# Nanobody variants against a bacterial ester cyclase

The target, a bacterial ester cyclase: MKNKYLPFLLIAMVAACTAPQPQKIKDPLEINRTIGQRYFEEVWNQGKVDLLDSLLAPGYINHTPSAPTVPGPEGLKPIVLAIRKAFPDLHYEIQDMIPAPGYLTMRVVMTGTQQDTLFGLPPTGKPVKVLQINIEKIVDGRIAEHWRVTDELTMMKQLGVVK

The starting binder, a 124-residue nanobody (VHH): QVQLVETGGGLVQPGGSLRLSCTASGFDLGFYYMNWVRQAPGKGLEWLSGILGFFNYKSYADSVKGRFTISRDNAKNTLYLQMNSLQPDDTAVYFCARSEGIIKGNLDSPKIYWGQGTQVTVSS

This is the structural model for those sequences.
């Protein structure tokens, strides 16, 4: 058993009549970066699909769906789960995040080994490593619209679908 | 129940065009590899084209490349084959098929689900 004195020093520092402390201002572009980070790390890499209810707008539109979907978070949840099942070691590594007012572009690398059926493709046991570009339109702190391009030719070659 | 229903066949003159449709029920066709296959009178099955659902990758047999275009509308759960520059030897029953994996050159897999077919006749 260890007792630590937390936080005993903060109260003592209030007595100083010093220059005003800088106010903390939420940077809108940093908010967009945080949304993108949570989208890949918590949802795709960790499978926390219920977070999509807060990360996505209720009317979320995927403009580049890889499978049949409906608008909103409920359209994406089963796709995340299906791809994570096909690749149990699925991982997205963010290489670059380029925020702008109302937008976030992300360059990511997708890795995984196909151990289960991927939308009609029987398990190959083969690894993939491919680039993706993702563009998110962000409205009121949520992803409202999504565009994605994947290096599909490389992925198909890695999986043995084509030569 | 998995069901595939082809429509759009008929009689067309040489050089003409036709668009076939295949409406799927009992499954979402965007989750599967979908194919067009034909059988000419007195001949075996000939694979024509396929679309891989995850990758939206389209492939064609050499005999139809440049003349036929496969496409799909996931919202309507429908597969299409646009056929241009039709010739008399394109006369066949055309089938829509759902498969697991690529079936180009291997049409005897037990995991292929077939439609009933639609007749296309190219004649003067």
């Amino acid at each position: 058993m260890k007792n630590k004195y937390l936080p005993f020093l903060l109260i003592a520092m209030v007595a100083a009549c010093t220059a005003p402390q800088p106010q903390k201002i939420k940077d809108p572009l940093e908010i967009n970066r945080t949304i993108g980070q949570r989208y890949f790390e918590e949802v795709w890499n960790q499978g926390k699909v219920d977070l999509l209810d807060s990360l996505l707008a209720p009317g979320y539109i995927n403009h580049t769906p890889s499978a049949p979907t409906v608008p909103g978070p409920e359209g994406l949840k089963p796709i995340v789960l299906a791809i994570r099942k096909a690749f149990p070691d699925l991982h997205y590594e963010i290489q670059d995040m380029i925020p702008a007012p109302g937008y976030l572009t992300m360059r990511v690398v997708m890795t995984g080994t196909q151990q289960d059926t991927l939308f009609g493709l029987p398990p190959t046991g083969k690894p993939v490593k491919v680039l993706q570009i993702n563009i998110e339109k962000i409205v009121d702190g949520r992803i409202a619209e999504h565009w994605r391009v994947t290096d599909e030719l490389t992925m198909m070659k890695q999986l043995g679908v084509v030569k | 129940q998995v069901q595939l229903v082809e429509t759009g066949g008929g009689l067309v003159q040489p050089g003409g065009s036709l668009r076939l449709s295949c409406t799927a029920s009992g499954f979402d066709l965007g989750f599967y590899y979908m194919n067009w296959v034909r059988q000419a009178p007195g001949k075996g099955l000939e694979w024509l084209s396929g679309i891989l659902g995850f990758f939206n990758y389209k492939s064609y047999a050499d005999s139809v490349k440049g003349r036929f275009t496969i496409s799909r509308d996931n919202a309507k759960n429908t597969l299409y084959l646009q056929m241009n520059s039709l010739q008399p030897d394109d006369t066949a029953v055309y089938f829509c098929a759902r498969s697991e994996g690529i079936i180009k050159g291997n049409l005897d897999s037990p995991k292929i689900y077939w439609g009933q077919g639609t007749q296309v006749t190219v004649s003067s």

The site combined target loops (S66 to P68, L118 to P122, V161 and V162), helical residues (P78, I79, A82, E152, M155, M156 and L159) and the strand residue T150. Numbering runs sequentially along each chain, without an antibody scheme, and every replacement was in the binder. All structures here were modeled, so each effect on binding is a prediction and not a measurement. Each design was built on and compared with the best so far, called the reference. Initially this was the starting nanobody, which had no reliable placement on the target.

1. D28->Y/Y57->F/E100->N/G101->M came out behind the reference in the prediction. The binder gave up two acidic side chains and a CDR2 hydroxyl, and a flexible CDR3 glycine became methionine. Neither design had a dependable pose, so contacts could not explain the difference.

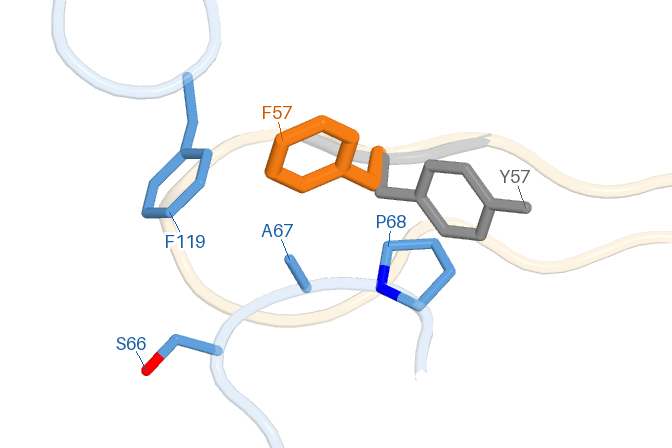
Y57->F near target S66, A67, P68 and F119, with the old binder laid onto the new pose, the old side chain gray, the new one orange and target residues blue. Throughout, dashed lines are the polar contacts of just the one model drawn; the description keeps to bonds found in a majority of the models.

2. F31->D/F54->D/F55->L/Y57->H scored below the reference. Two phenylalanines in CDR1 and CDR2 became aspartates, while two other aromatic side chains became smaller. Added charge may have suited this largely nonpolar site poorly, but the binder's position was again too uncertain to tell.

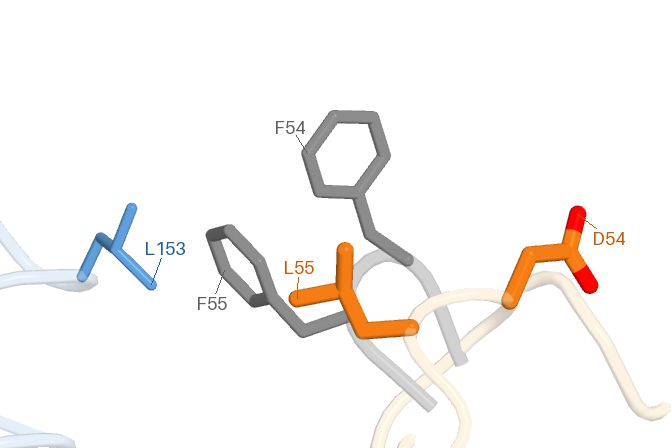
F54->D/F55->L near target L153, with the old binder laid onto the new pose.

3. D28->S/F31->W/F54->I/D108->G came out far ahead in the prediction and became the reference. The binder now had a defined pose. Its W31 lay against target A67, P68, P78, I79, A82 and F119 and hydrogen-bonded to the P68 backbone. Binder I54 rested against target L118 and F119, with a main-chain hydrogen bond to F119. Binder S28 only grazed target P68, and G108 made no lasting contact. Tryptophan, a broad nonpolar ring with a hydrogen-bond donor, looked the likeliest contributor, although the four replacements were not separated.

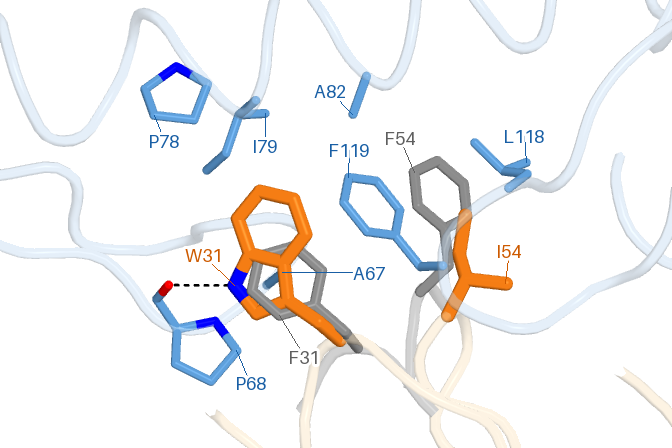
F31->W/F54->I among target A67, P68, P78, I79, A82, L118 and F119.

4. S28->R/Y57->E was predicted to destabilize the complex severely, and the pose became uncertain. Binder Y57 had covered target M156, V161 and V162, a nonpolar patch that would offer a glutamate little compensation for losing its water. The bulky arginine, introduced at the edge of the interface near target P68, may also have contributed.

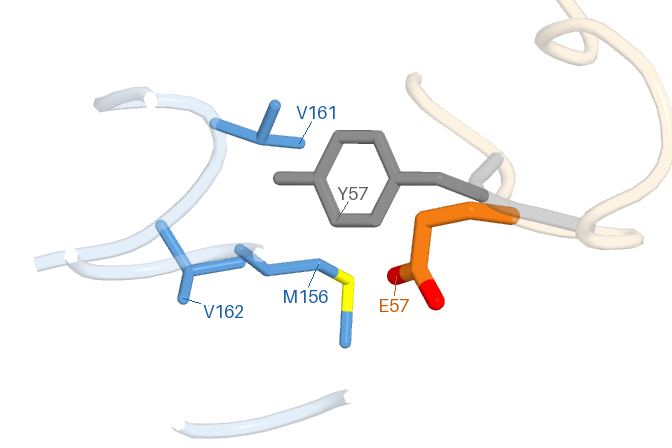
Y57->E beside target M156, V161 and V162, overlaid on the reference pose.

5. L52->I/G101->R scored far below the reference. Binder L52 had leaned on target G120 and L121, while G101 had brushed target G120 and P122; the variant could not be placed reliably. Both replacements faced the same target loop, which may have had no room for either isoleucine's branch near the backbone or a long arginine.

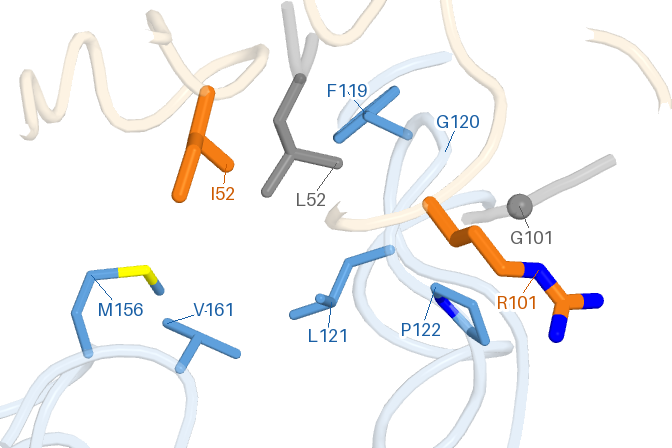
L52->I/G101->R with target F119 to P122, M156 and V161.

6. L52->V/G53->L/I54->L/F55->M fell far behind in the prediction. In the reference, binder residues 52 to 54 had followed target L118 to L121, with G53 and I54 hydrogen-bonded to the F119 backbone, and binder F55 had met target E152, M155, M156 and L159. Rewriting this CDR2 stretch left no trustworthy pose. All the new residues were nonpolar, which suggested that shape mattered as well as hydrophobicity.

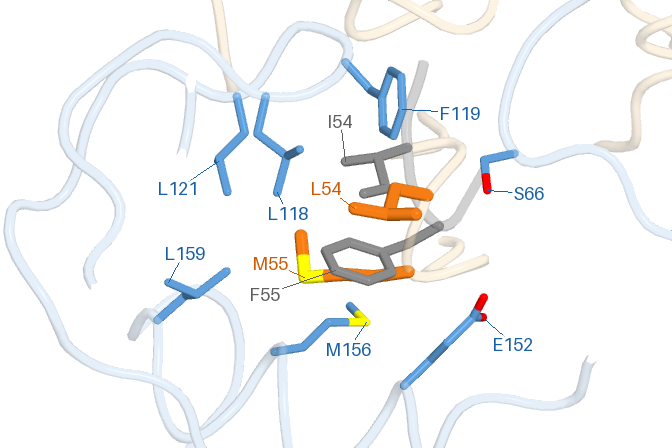
I54->L/F55->M with target L118, F119, L121, E152, M156 and L159.

7. With L52->V/Y57->F, the design scored far below the reference and lost its defined placement. Valine shortened the side chain that had reached target G120 and L121, and phenylalanine removed the hydroxyl from the ring beside target M156, V161 and V162. The old contacts did not readily explain so large an effect from such modest changes, nor show which was responsible.

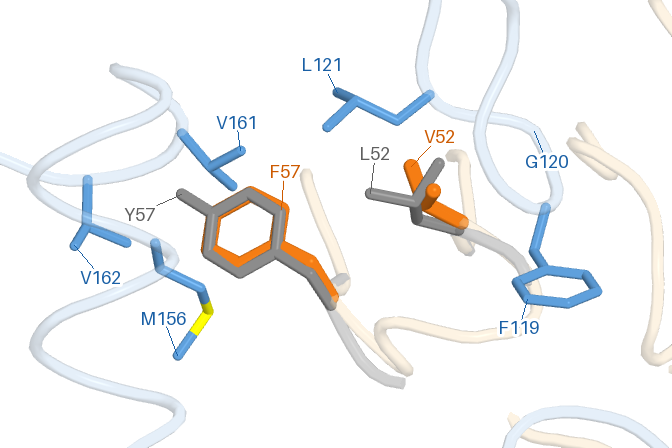
L52->V/Y57->F near target G120, L121, M156, V161 and V162, overlaid on the reference pose.

8. W31->F/Y33->F/M34->S/I112->V was predicted to destabilize the complex greatly, leaving its arrangement unresolved. Binder W31 had hydrogen-bonded to target P68, which a phenylalanine side chain cannot do, and binder Y33 had lain against target G120. Binder M34 and I112 had made no consistent target contact, so any effect of theirs probably came through the nanobody's own fold.

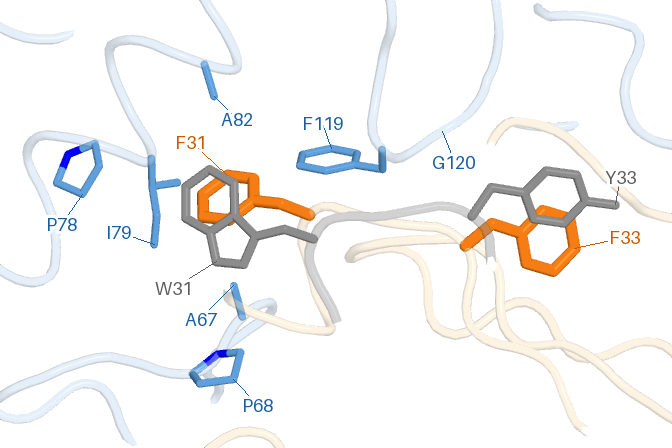
W31->F/Y33->F among target A67, P68, P78, I79, A82, F119 and G120.

9. W31->L/G101->S came out far behind in the prediction, with no dependable pose. Leucine kept binder position 31 nonpolar but probably could not span target P68, I79 and F119 as the indole had, and it lacked a side-chain donor. Serine may also have restricted CDR3 where the glycine had approached target G120.

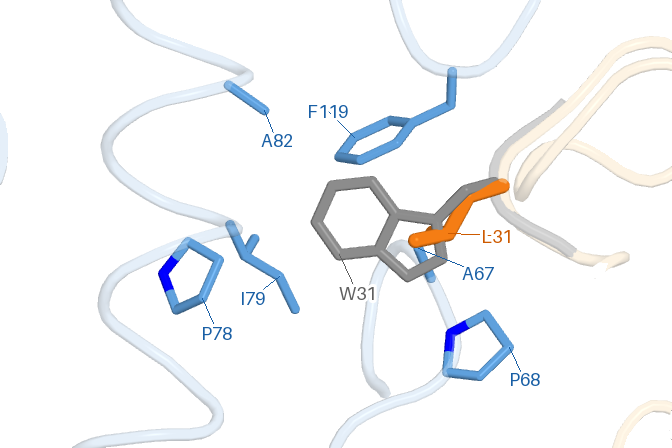
W31->L near target A67, P68, P78, I79, A82 and F119, overlaid on the reference pose.

10. G30->R/Y33->F/F55->D/Y57->R scored far below the reference. Binder F55 and Y57 had together covered target residues from E152 to V162, while binder G30 had skimmed target A67 and P68, and Y33 had met target G120. No clear interface remained. Charges in place of the two CDR2 rings were a plausible cause, particularly an aspartate facing the target's methionines and acidic E152.

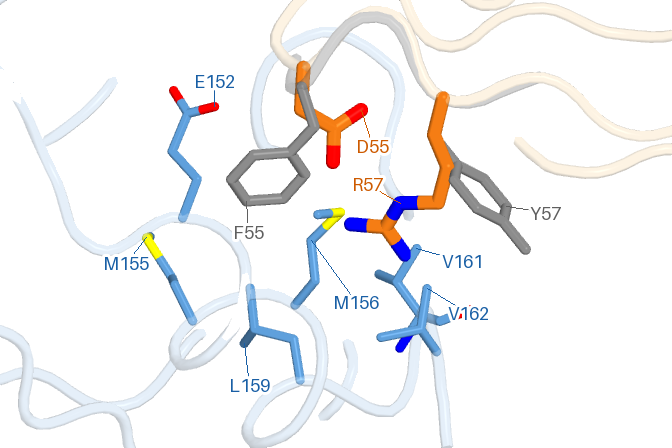
F55->D/Y57->R beside target E152, M155, M156, L159, V161 and V162, overlaid on the reference pose.

11. I54->L/I102->S was predicted to stabilize the complex substantially, and this design became the reference. Binder L54 kept the contacts with target L118 and F119, including the backbone hydrogen bond, and also reached target M156. Binder S102 gave up the isoleucine's contact with target P122, but neighboring G101 gained a main-chain hydrogen bond to target G120. Binder F55 lost touch with target L159. Leucine may have bridged the target loop and helix better, and the smaller serine may have let CDR3 settle closer, though neither was tested alone. The same leucine had appeared in design 6, which pointed to its companions as the problem there.

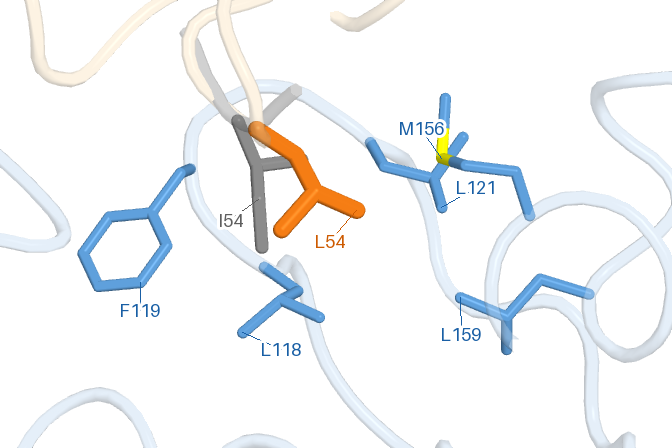
I54->L among target L118, F119, L121, M156 and L159.

12. G53->D/F55->Y fell far behind the new reference in the prediction, and its placement was uncertain. Binder G53 had hydrogen-bonded to the backbone of target F119, a close approach that an aspartate might obstruct. Tyrosine added a hydroxyl to the ring that had rested on target E152, M155 and M156, where it may have lacked room.

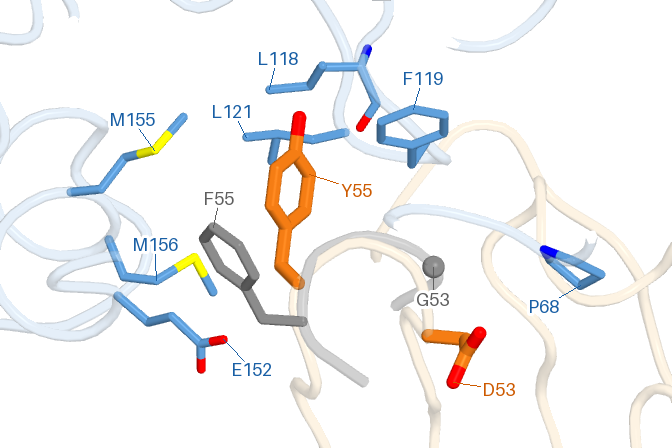
G53->D/F55->Y near target L118, F119, E152, M155 and M156, overlaid on the reference pose.

13. G30->E/W31->Y scored far below the reference. Besides its nonpolar contacts, binder W31 had hydrogen-bonded to the backbone of target P68 and, through its own main chain, to target G120. The variant had no well-defined pose. Tyrosine's smaller ring and differently placed donor may have fitted poorly, or glutamate may have crowded target A67 and P68.

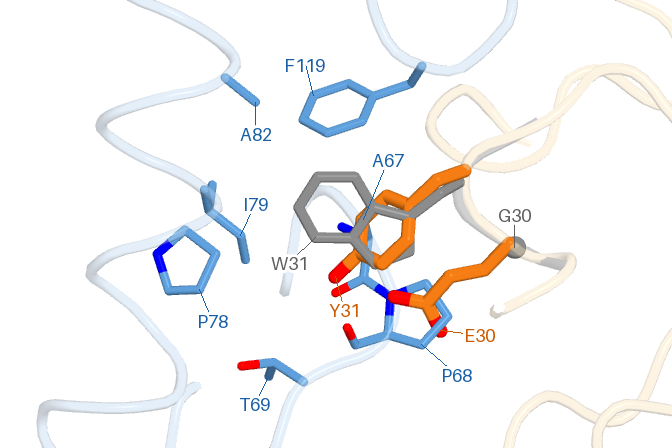
G30->E/W31->Y near target A67, P68, T69, P78, I79, A82 and F119, overlaid on the reference pose.

14. S28->T/N56->G was predicted to destabilize the complex sharply, and the binder could no longer be located with confidence. Its S28 had only grazed target P68, and N56 had made no persistent contact, so the contacts did not explain the result. A glycine between binder F55 and Y57 might have loosened CDR2.

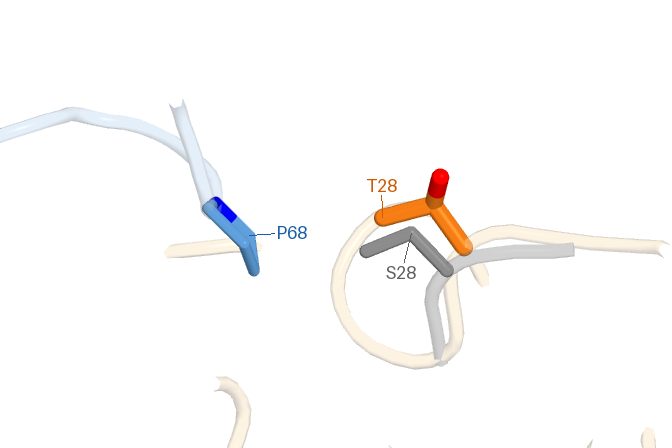
S28->T beside target P68, overlaid on the reference pose.

15. S28->T/W31->F/S102->D/I103->L came out far behind in the prediction, although it retained a pose. Binder F31 still met target A67, P68, I79 and F119 and kept the main-chain bond to G120, but it lost target P78, A82 and the hydrogen bond to P68. Binder T28 made fuller contact with target P68. Binder D102 and L103 stayed off the target, yet the bond from binder G101 to target G120 disappeared. Losses in both CDR1 and CDR3 probably contributed.

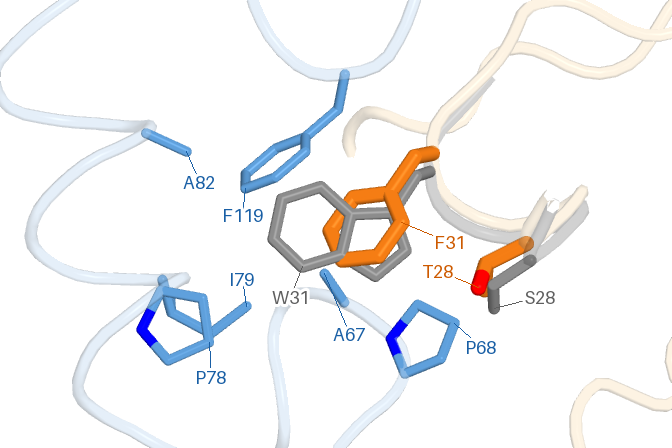
S28->T/W31->F among target A67, P68, P78, I79, A82 and F119.

16. F55->K/G101->M scored far below the reference and gave no reliable interface. Lysine put a flexible, charged side chain where a ring had covered target M155 and M156, and the nearby target E152 evidently did not rescue the design. Methionine may also have prevented the close backbone approach that binder G101 had made to target G120.

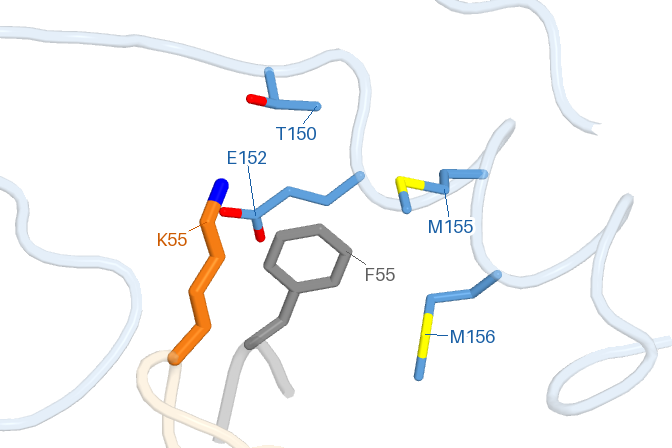
F55->K near target T150, E152, M155 and M156, overlaid on the reference pose.

17. W31->F/I103->L was predicted to destabilize the complex greatly, and the pose shifted. Binder F31 retained target A67, P68 and F119 and the main-chain bond to G120, but lost target P78, I79, A82 and the hydrogen bond to P68. Binder position 103 made no regular contact before or after. Loss of the indole was therefore the likelier cause, although an indirect effect of the leucine could not be excluded.

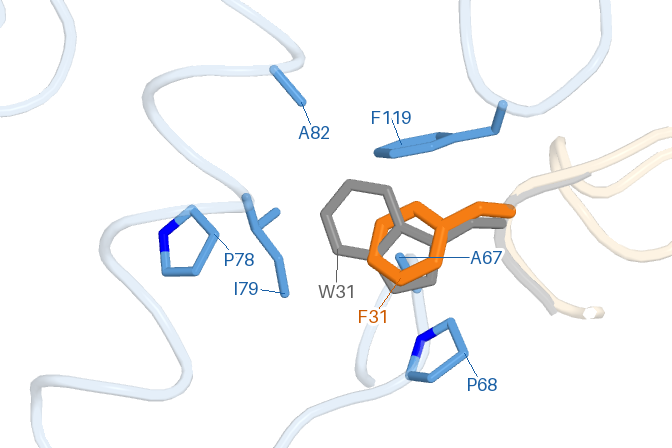
W31->F among target A67, P68, P78, I79, A82 and F119.

Design 11 was the best of the series and came out far ahead of the start in the prediction, with a confidently modeled interface. It carried D28->S/F31->W/F54->L/I102->S/D108->G relative to the starting nanobody.

Its sequence: QVQLVETGGGLVQPGGSLRLSCTASGFSLGWYYMNWVRQAPGKGLEWLSGILGLFNYKSYADSVKGRFTISRDNAKNTLYLQMNSLQPDDTAVYFCARSEGSIKGNLGSPKIYWGQGTQVTVSS

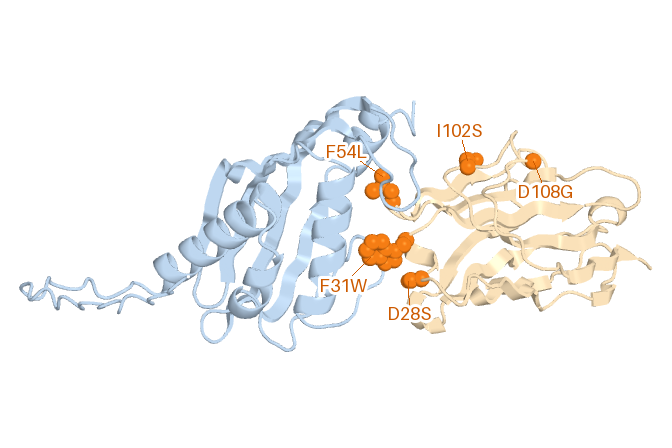
The whole final complex, with the target pale blue, the binder pale orange and the side chains that differ from the start as orange spheres.

The predictions favored a binder that met the backbone of target F119 and G120 with its own main chain, at positions 31, 53, 54 and 101, and surrounded those hydrogen bonds with closely fitting nonpolar side chains. In CDR1 they favored tryptophan at 31, large enough to reach from target P68 to the helix at P78 to A82 and able to donate a hydrogen bond. In CDR2 they favored leucines at 52 and 54 along the target's L118 to L121 loop, phenylalanine at 55 against target M155 and M156, and tyrosine at 57 against target M156, V161 and V162. Binder Y33 on target G120 and framework N74 on target P68 completed the interface.

The changes to avoid, by the same predictions, were smaller side chains at binder position 31, charges at 55 or 57, and replacement of the glycines at 53 and 101. Even designs with conservative replacements at 52, 55 or 57 scored far below their references. Because replacements always came in groups, these preferences were inferences, best supported at position 31.